Our target is a polymerase beta nucleotidyltransferase domain-containing protein from Heliobacterium. The site combines a helix near each end of the chain, neighbouring strands and loops, and the C-terminal tail.

Here is the target: MDFYEIKEKSEPILKKYGIVRAYMFGSFARGEQKETSDVDLLIEYGGSKEKLSLFSFVELKEKLEESLQRKVDLTTEMGLTERIRNNVLRDRKLIFDLHEAFTHGNDQ

And here is our starting binder, a nanobody: QVQLQESGGGLVQPGGSLRLSCIASGRTSSIELMGWFRQVPGKERTFVSGILWSGGITYYVNSVKGRFTISRDRAKNTVYLQMNSLKPEDTAVYYCAALLTEETPRYWGQGTQVTVSS

The two are predicted to dock like this:
């Protein structure tokens, strides 16, 4: 399983749960993954005024794990510790950005 | 495909208010995001505000935060832009836009003129 397969399977699930921007990071983003490696996702729930409920967060994680057939670790910007923040921001690969697609996308 | 029809533009004095409406028809079940752009003659359309259709999450360009409020009524397939504290620099043609869940290309309305003049 590579980045493009993870993106293709995860994107529709993430969008259904109100995620508006998502990145992959960790071993898969660095190309250092093993067969047992977790998928690490950095997610941005829409607008700064709302946050994803604990129930929805768990459900999202479970749906992603079912689709990807492996453990998924979900992290938010506010959940990043200072210790690892720079490494995550350096390694991340964009899955999608709905705001960017809307503001800079192609026309029909 | 989706068709978009704007209304509510007009002439207003600085500090005034207007409310824009945009009604969507066609394949409205596929709408992922709707919102507003504006265009001044000779310049590109620029983003103003958007709303995520299913979750209601809102976005604004910094210059309109606190003055404009986007909302939607899913039963009527309508998005609204409440524009308060209008300034001359808000003068533009305002376009409704939609992004469908299965398409990257955006759909556009015909535009409605907003003029803020003393």
């Amino acid at each position: 399983m590579d980045f493009y397969e993870i993106k293709e399977k995860s994107e529709p699930i993430l969008k259904k749960y109100g995620i508006v921007r998502a990145y992959m990071f960790g071993s898969f983003a660095r190309g250092e993954q093993k067969e047992t490696s977790d998928v690490d996702l950095l997610i941005e729930y829409g607008g700064s005024k709302e946050k994803l409920s604990l129930f929805s967060f768990v459900e999202l994680k479970e749906k992603l794990e079912e689709s990807l057939q492996r453990k998924v670790d979900l992290t938010t910007e506010m959940g990043l510790t200072e210790r690892i923040r720079n490494n995550v921001l350096r390694d991340r690969k964009l899955i999608f950005d709905l705001h960017e697609a809307f503001t800079h996308g192609n026309d029909q | 495909q989706v068709q978009l029809q704007e209304s509510g533009g007009g002439l207003v004095q600085p500090g005034g208010s207007l409310r824009l409406s945009c009604i969507a028809s066609g394949r409205t079940s596929s709408i992922e995001l709707m919102g507003w752009f504006r265009q001044v003659p000779g310049k590109e359309r620029t983003f103003v505000s958007g709303i995520l259709w299913s979750g209601g999450i809102t976005y604004y360009v910094n210059s309109v935060k606190g003055r404009f409020t986007i909302s939607r009524d899913r039963a009527k397939n309508t998005v609204y832009l409440q524009m308060n504290s209008l300034k001359p620099e808000d003068t533009a043609v305002y376009y409704c836009a939609a992004l469908l869940t299965e398409e990257t290309p955006r759909y556009w309305g015909q535009g409605t003129q907003v003029t803020v003049s003393s």

Numbering runs sequentially along each chain, with no antibody scheme. Every structure and every change in binding is predicted, not measured. Each variant is made from the best design so far, the incumbent, and mutations always belong to the binder.

We begin with G55R/Y59N/Y107G. Binder Y59 rests on target H99 and binder Y107 on target Q108, while G55 has no steady partner. Computed against the incumbent, this is strongly negative for binding. No reliable pose emerges; losing both aromatic rings may contribute.

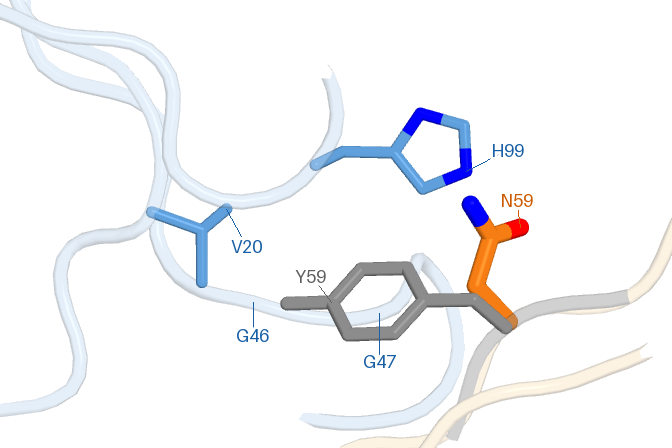
Y59N is overlaid on the incumbent's pose near target V20 and H99, with the old side chain gray, the new one orange and target residues blue. Throughout, dashed lines are the polar contacts of just the one model drawn; some don't hold up in repeat predictions, and the text doesn't count them.

Next is S54I/I57K, in CDR2, where S54 has no stable contact and I57 lies against target G46. After these mutations, the binder is predicted to hold on far more loosely. It cannot be placed with confidence, so contacts offer no explanation.

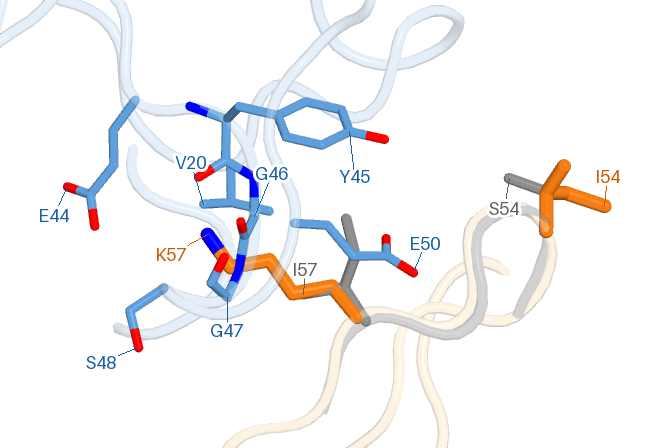
I57K and S54I are overlaid on the incumbent's pose near target E44, G46 and S48.

I57R/Y59R/A97L changes residues that touch target G46, H99 and F102, respectively. Versus the incumbent, this variant is expected to be much the weaker binder. Its pose is uncertain, and either added charge or crowding could be responsible.

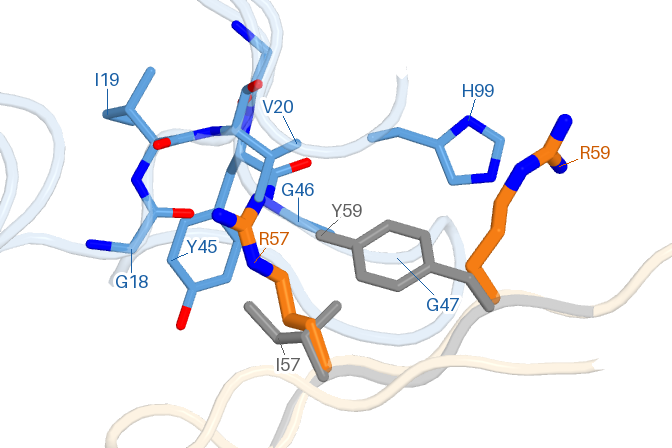
Y59R and I57R are overlaid on the incumbent's pose near target G46 and H99.

A97Y/Y107Q alters CDR3 where it meets target F102 and Q108. Placed in the incumbent, the pair shifts predicted binding very unfavorably. There is no dependable pose, though a tyrosine may be too big for the alanine's space.

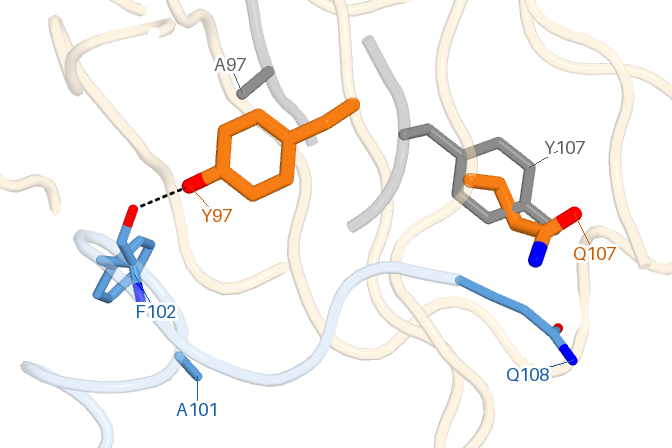
A97Y and Y107Q appear with target A101, F102 and Q108.

I57V/Y59K returns to the side chains touching target G46 and H99. From the prediction, it seems unfavorable to binding. The complex is unresolved, so we cannot tell which mutation matters.

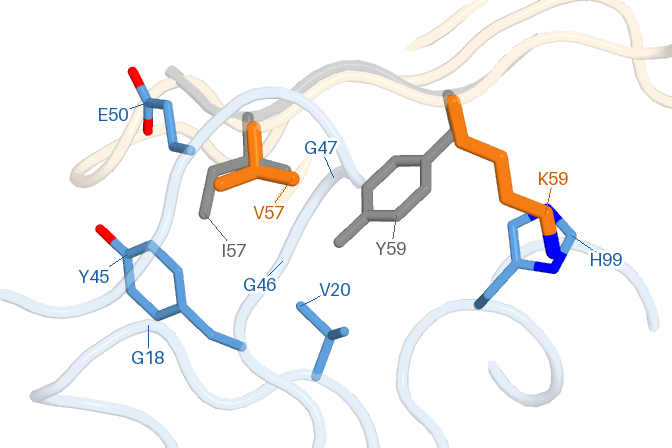
Y59K and I57V are overlaid on the incumbent's pose near target G46 and H99.

Now take G50Q/L52F/Y107R. The glycine grazes target F102, the leucine sits on target V20, and the tyrosine meets target Q108. The computed outcome is negative for binding. Without a trustworthy pose, crowding by the larger CDR2 side chains is only a guess.

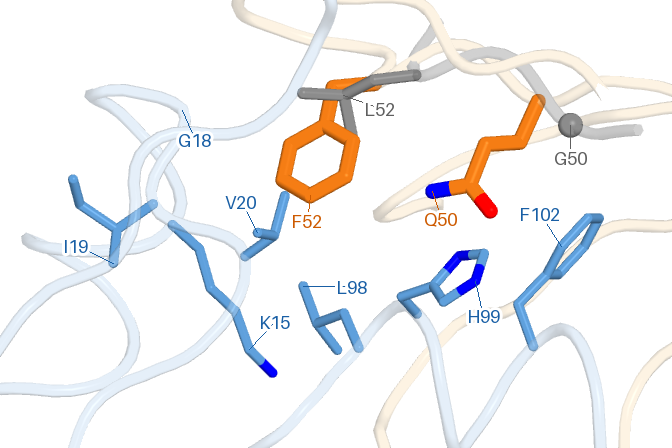
L52F and G50Q appear with target V20, L98 and F102.

I57T/Y59K/L99P replaces the partners of target G46 and H99, plus a leucine lying across target A101 and F102. The modelled grip is far looser than the incumbent's. No clear arrangement emerges; proline might distort CDR3, but it does not come alone.

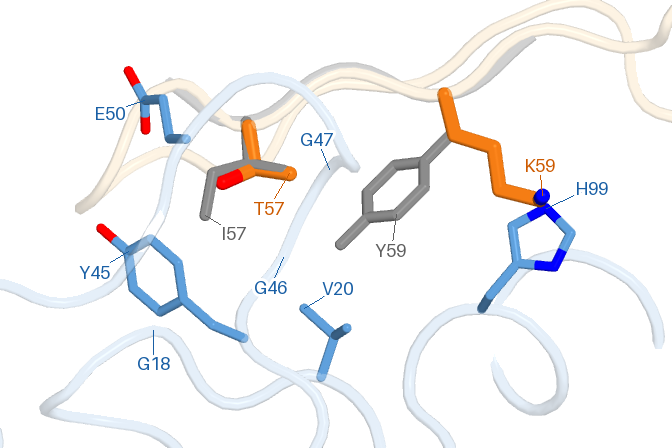
Y59K and I57T are overlaid on the incumbent's pose near target V20, G46 and H99.

In Y59F/L99I/T104L, the tyrosine touches target H99, the leucine touches target A101 and F102, and the threonine has no regular partner. This variant is predicted to be the weaker binder. The first two swaps look conservative, yet the pose becomes uncertain and the cause stays open.

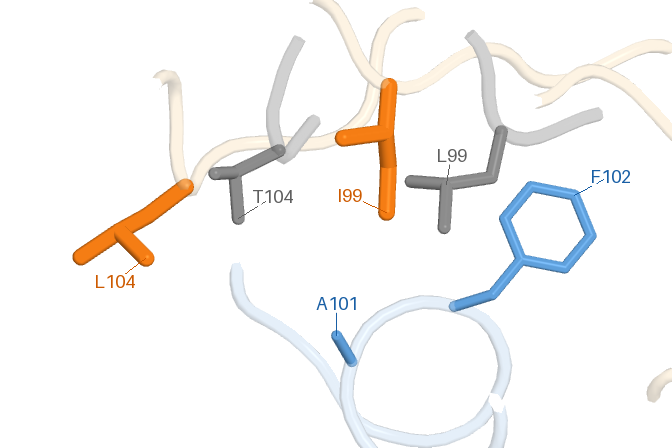
L99I and T104L appear with target A101 and F102.

A97Q/R106T changes two neighbours of target F102. The arginine also hydrogen-bonds to the target backbone from F102 into the tail and forms a salt bridge with target D107. Computed binding shifts very unfavorably. We have no firm pose, but threonine is probably too short to reproduce that network.

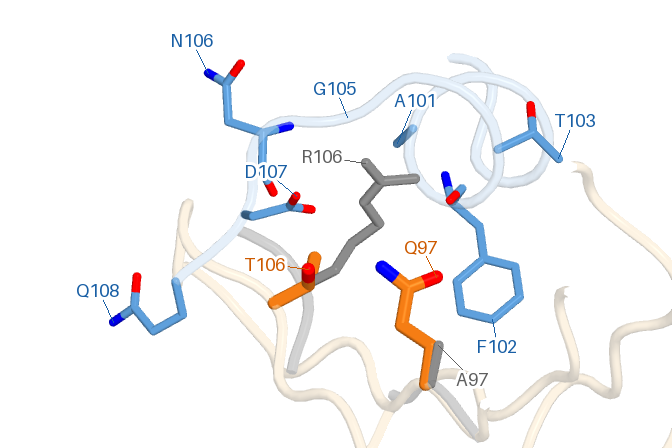
R106T and A97Q are overlaid on the incumbent's pose near target F102, G105 and D107.

Next is E32A/L52V/I57K, at residues touching target L98, V20 and G46, respectively. In the prediction it seems favorable to binding, and it becomes the incumbent. Those contacts persist, while binder K57 adds a salt bridge to target E44 and a backbone hydrogen bond to target G46. Binder T101 also settles against target K15 and K16.

The charge pair plausibly helps, as may removing an acid from beside a leucine. But I57K was also in our second variant, so it does not guarantee a gain.

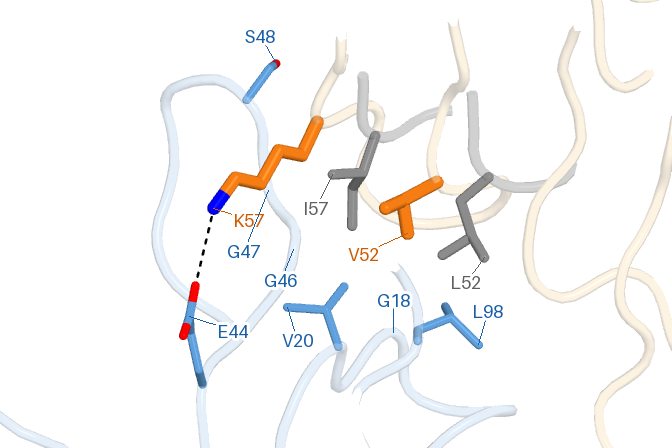
I57K and L52V appear with target V20, E44 and G46.

Then comes S54I/L99M. The serine now brushes target K16, Y17 and G18, and the leucine contacts target L98, A101 and F102. The binder is predicted to hold on more tightly, so both mutations carry forward. Binder I54 rests on target G18, and binder M99 keeps target A101 and F102, though binder P105 leaves target D107.

Glycine leaves backbone exposed, which isoleucine may cover well, and flexible methionine may fit the helix better. Notice that the incumbent now contains both S54I and I57K, which fared so badly on the starting design. Their effect apparently depends on the residues around them.

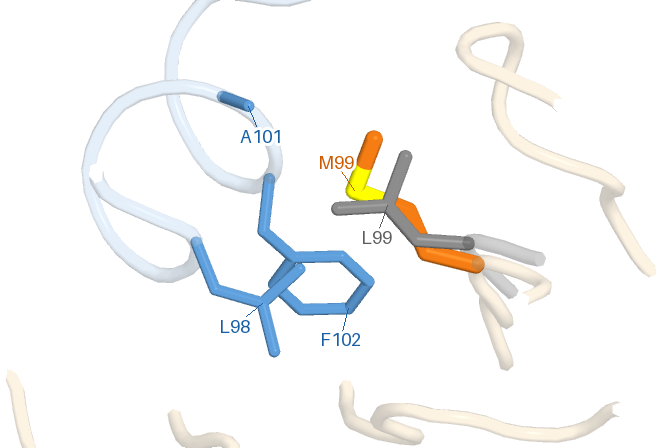
L99M appears with target L98, A101 and F102.

L33I/P105N changes a CDR1 leucine against target L98 and F102, and a CDR3 proline against target Q108. This variant is expected to be the stronger binder, and it takes over as incumbent. Binder I33 keeps the same partners, while N105 only skims target D107. Binder R106 loses its backbone bonds to target N106 and Q108, and binder Y107 also leaves that glutamine. The contacts do not explain the gain, but they suggest that gripping the tail's tip is dispensable.

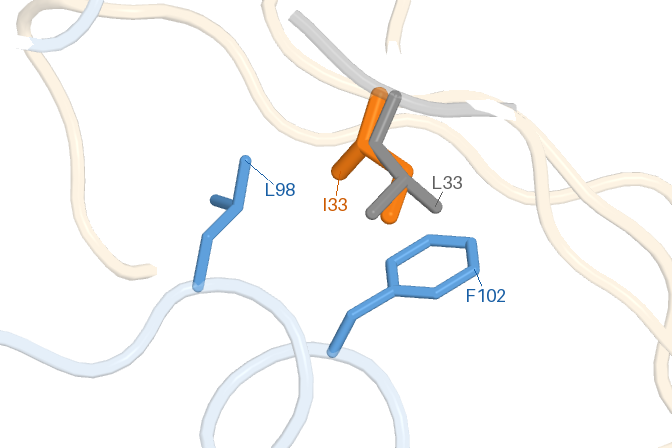
L33I appears with target L98 and F102.

Consider G55P/Y59A. The glycine now makes a backbone hydrogen bond with target S48, and the tyrosine still lies on target H99. Predicted binding shifts very unfavorably. Binder A59 keeps that histidine, and P55 meets target Y45, G46 and G47, but the bond to S48 disappears. So do binder G56's backbone bond to target G46 and binder I54's contact with target G18. Proline, rigid and lacking an amide hydrogen, probably disrupts the pairing of the loops.

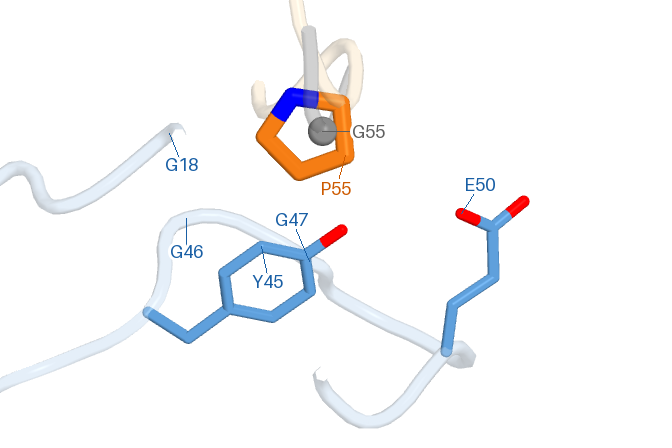
G55P appears with target Y45, G46 and G47.

G35D/T104N changes residues that only graze target F102 and E11, respectively. As modelled, it seems highly unfavorable to binding. No convincing pose remains; perhaps there is little room for a side chain, especially a charged one, beside the phenylalanine.

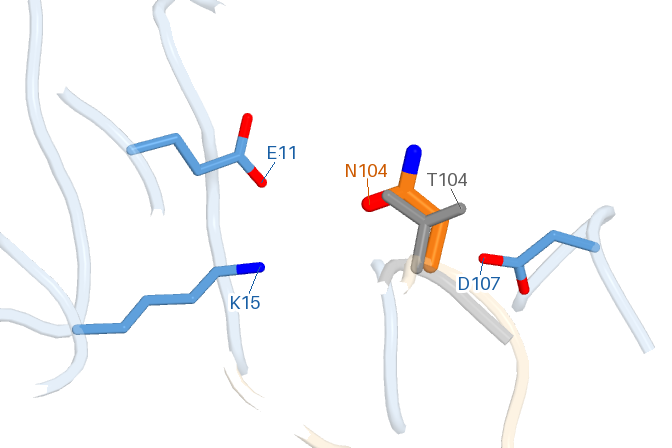
T104N is overlaid on the incumbent's pose near target E11, K15 and D107.

Y59S/T101E replaces the tyrosine on target H99 and the threonine on target K15 and K16. The computed result is strongly negative for binding. Binder S59 hydrogen-bonds to the histidine, and E101 touches both lysines without forming a salt bridge. Partly burying an unpaired acid could be costly, though the serine may share the blame.

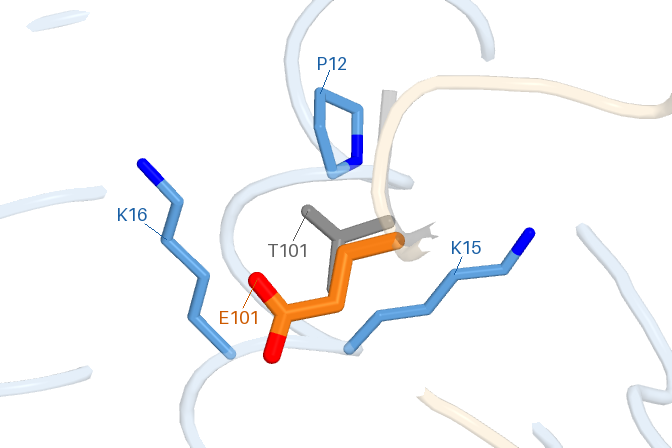
T101E appears with target P12, K15 and K16.

In Y59T/A97V/E103D, the old residues lie on target H99, lie on target F102 and brush target K15, respectively. The binder is predicted to hold on about as tightly as the incumbent, which stays. The new residues keep the same contacts, suggesting that, in this combination, binder position 59 can do without a ring and 97 can grow a little.

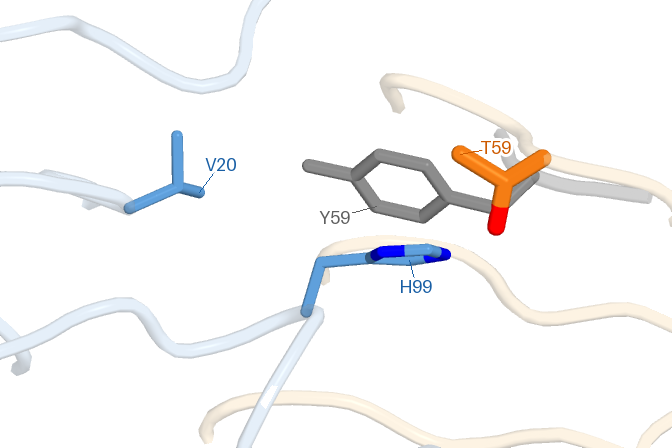
Y59T appears with target V20 and H99.

Now I33L/G55N/G56P. The isoleucine contacts target L98 and F102, and the glycines bond to the backbone of target S48 and G46. This variant is expected to be much the weaker binder. Binder L33 keeps its partners, but both backbone bonds go. Binder N55 instead bonds to target G18 and leans on target Y45 and G46, while P56 hardly reaches target E50. Binder K57 loses its salt bridge, and A32 leaves target L98; binder I54 trades target G18 for K16. A reshaped CDR2 is the likely cause.

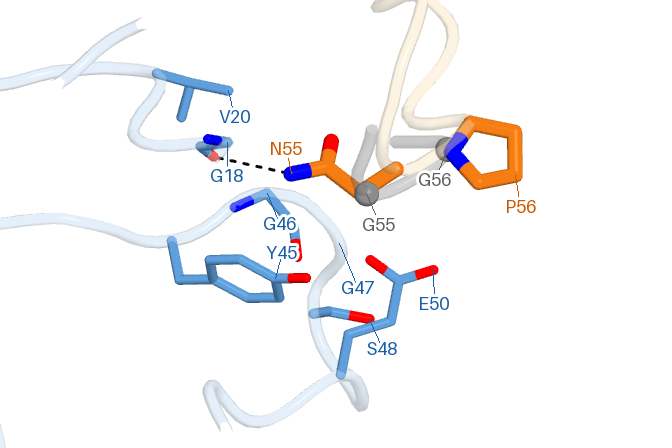
G55N and G56P appear with target G18, G46, S48 and E50.

I54L/A98G changes the isoleucine on target G18 and an alanine just touching target F102. It leaves predicted binding about where it was, and the incumbent stays. Binder L54 covers target Y17 and G18, binder G98 remains marginal, and binder N105 picks up target Q108. Either aliphatic side chain appears to serve at position 54.

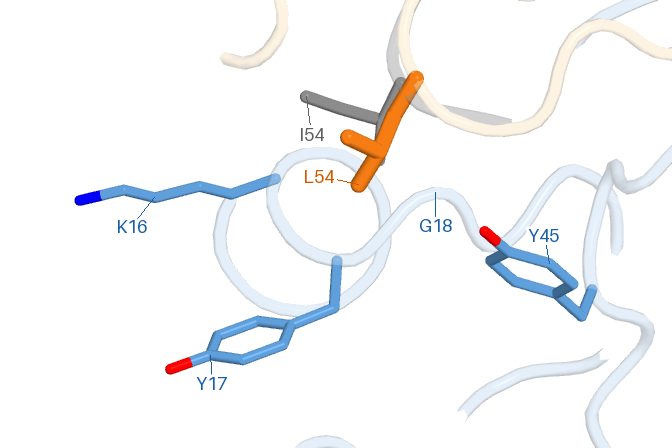
I54L appears with target K16, Y17 and G18.

G35L/G55F/Y59M replaces a glycine grazing target F102, the glycine bonded to target S48, and the tyrosine on target H99. In the prediction, it seems highly unfavorable to binding. The binder finds no reliable placement, possibly because the glycine positions cannot take such bulk.

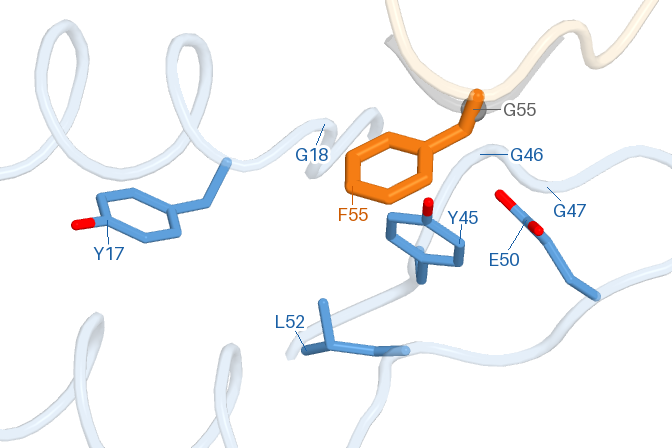
G55F is overlaid on the incumbent's pose near target Y45, G46 and G47.

The best design overall therefore carries E32A/L33I/L52V/S54I/I57K/L99M/P105N. Its interface is confidently modelled, and it is predicted to bind far better than the starting nanobody.

Here is its sequence: QVQLQESGGGLVQPGGSLRLSCIASGRTSSIAIMGWFRQVPGKERTFVSGIVWIGGKTYYVNSVKGRFTISRDRAKNTVYLQMNSLKPEDTAVYYCAAMLTEETNRYWGQGTQVTVSS

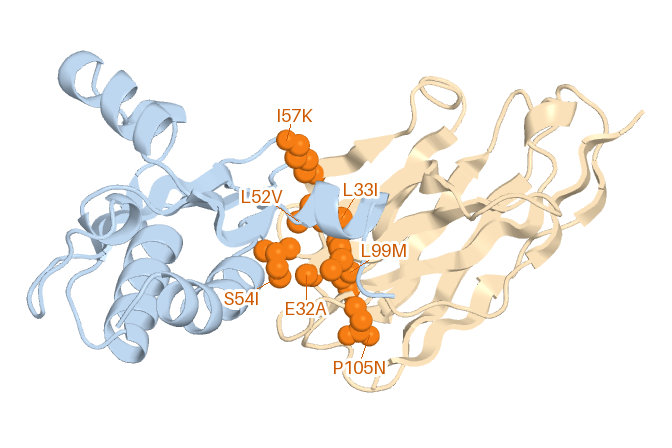
The whole final complex shows the target in pale blue and the binder in pale orange, with side chains that differ from the start as orange spheres.

So what does this target want? The predictions favor a hydrophobic cradle around target F102, built from binder I33, F37, F47, M99 and a small residue at 97. Binder R106 lies against the same ring and hydrogen-bonds to the backbone of target F102 and G105. Nearby, they favor compact nonpolar residues at binder 32 and 52, facing target L98 and V20, and isoleucine or leucine at 54 over target G18. Binder Y59 covers target H99, with threonine tolerated in one combination.

Along the target's G46 to S48 loop, the predictions favor backbone pairing through binder glycines 55 and 56. Complementary charges complete the interface: binder K57 pairs with target E44 and binder E102 with target K16, beside a neutral T101 on the binder.

They disfavor variants that put proline or bulk into that glycine turn, enlarge binder G35, place a large residue at 97, make 101 acidic or remove R106. Since every mutation came with others, treat each of these preferences as an inference from combinations.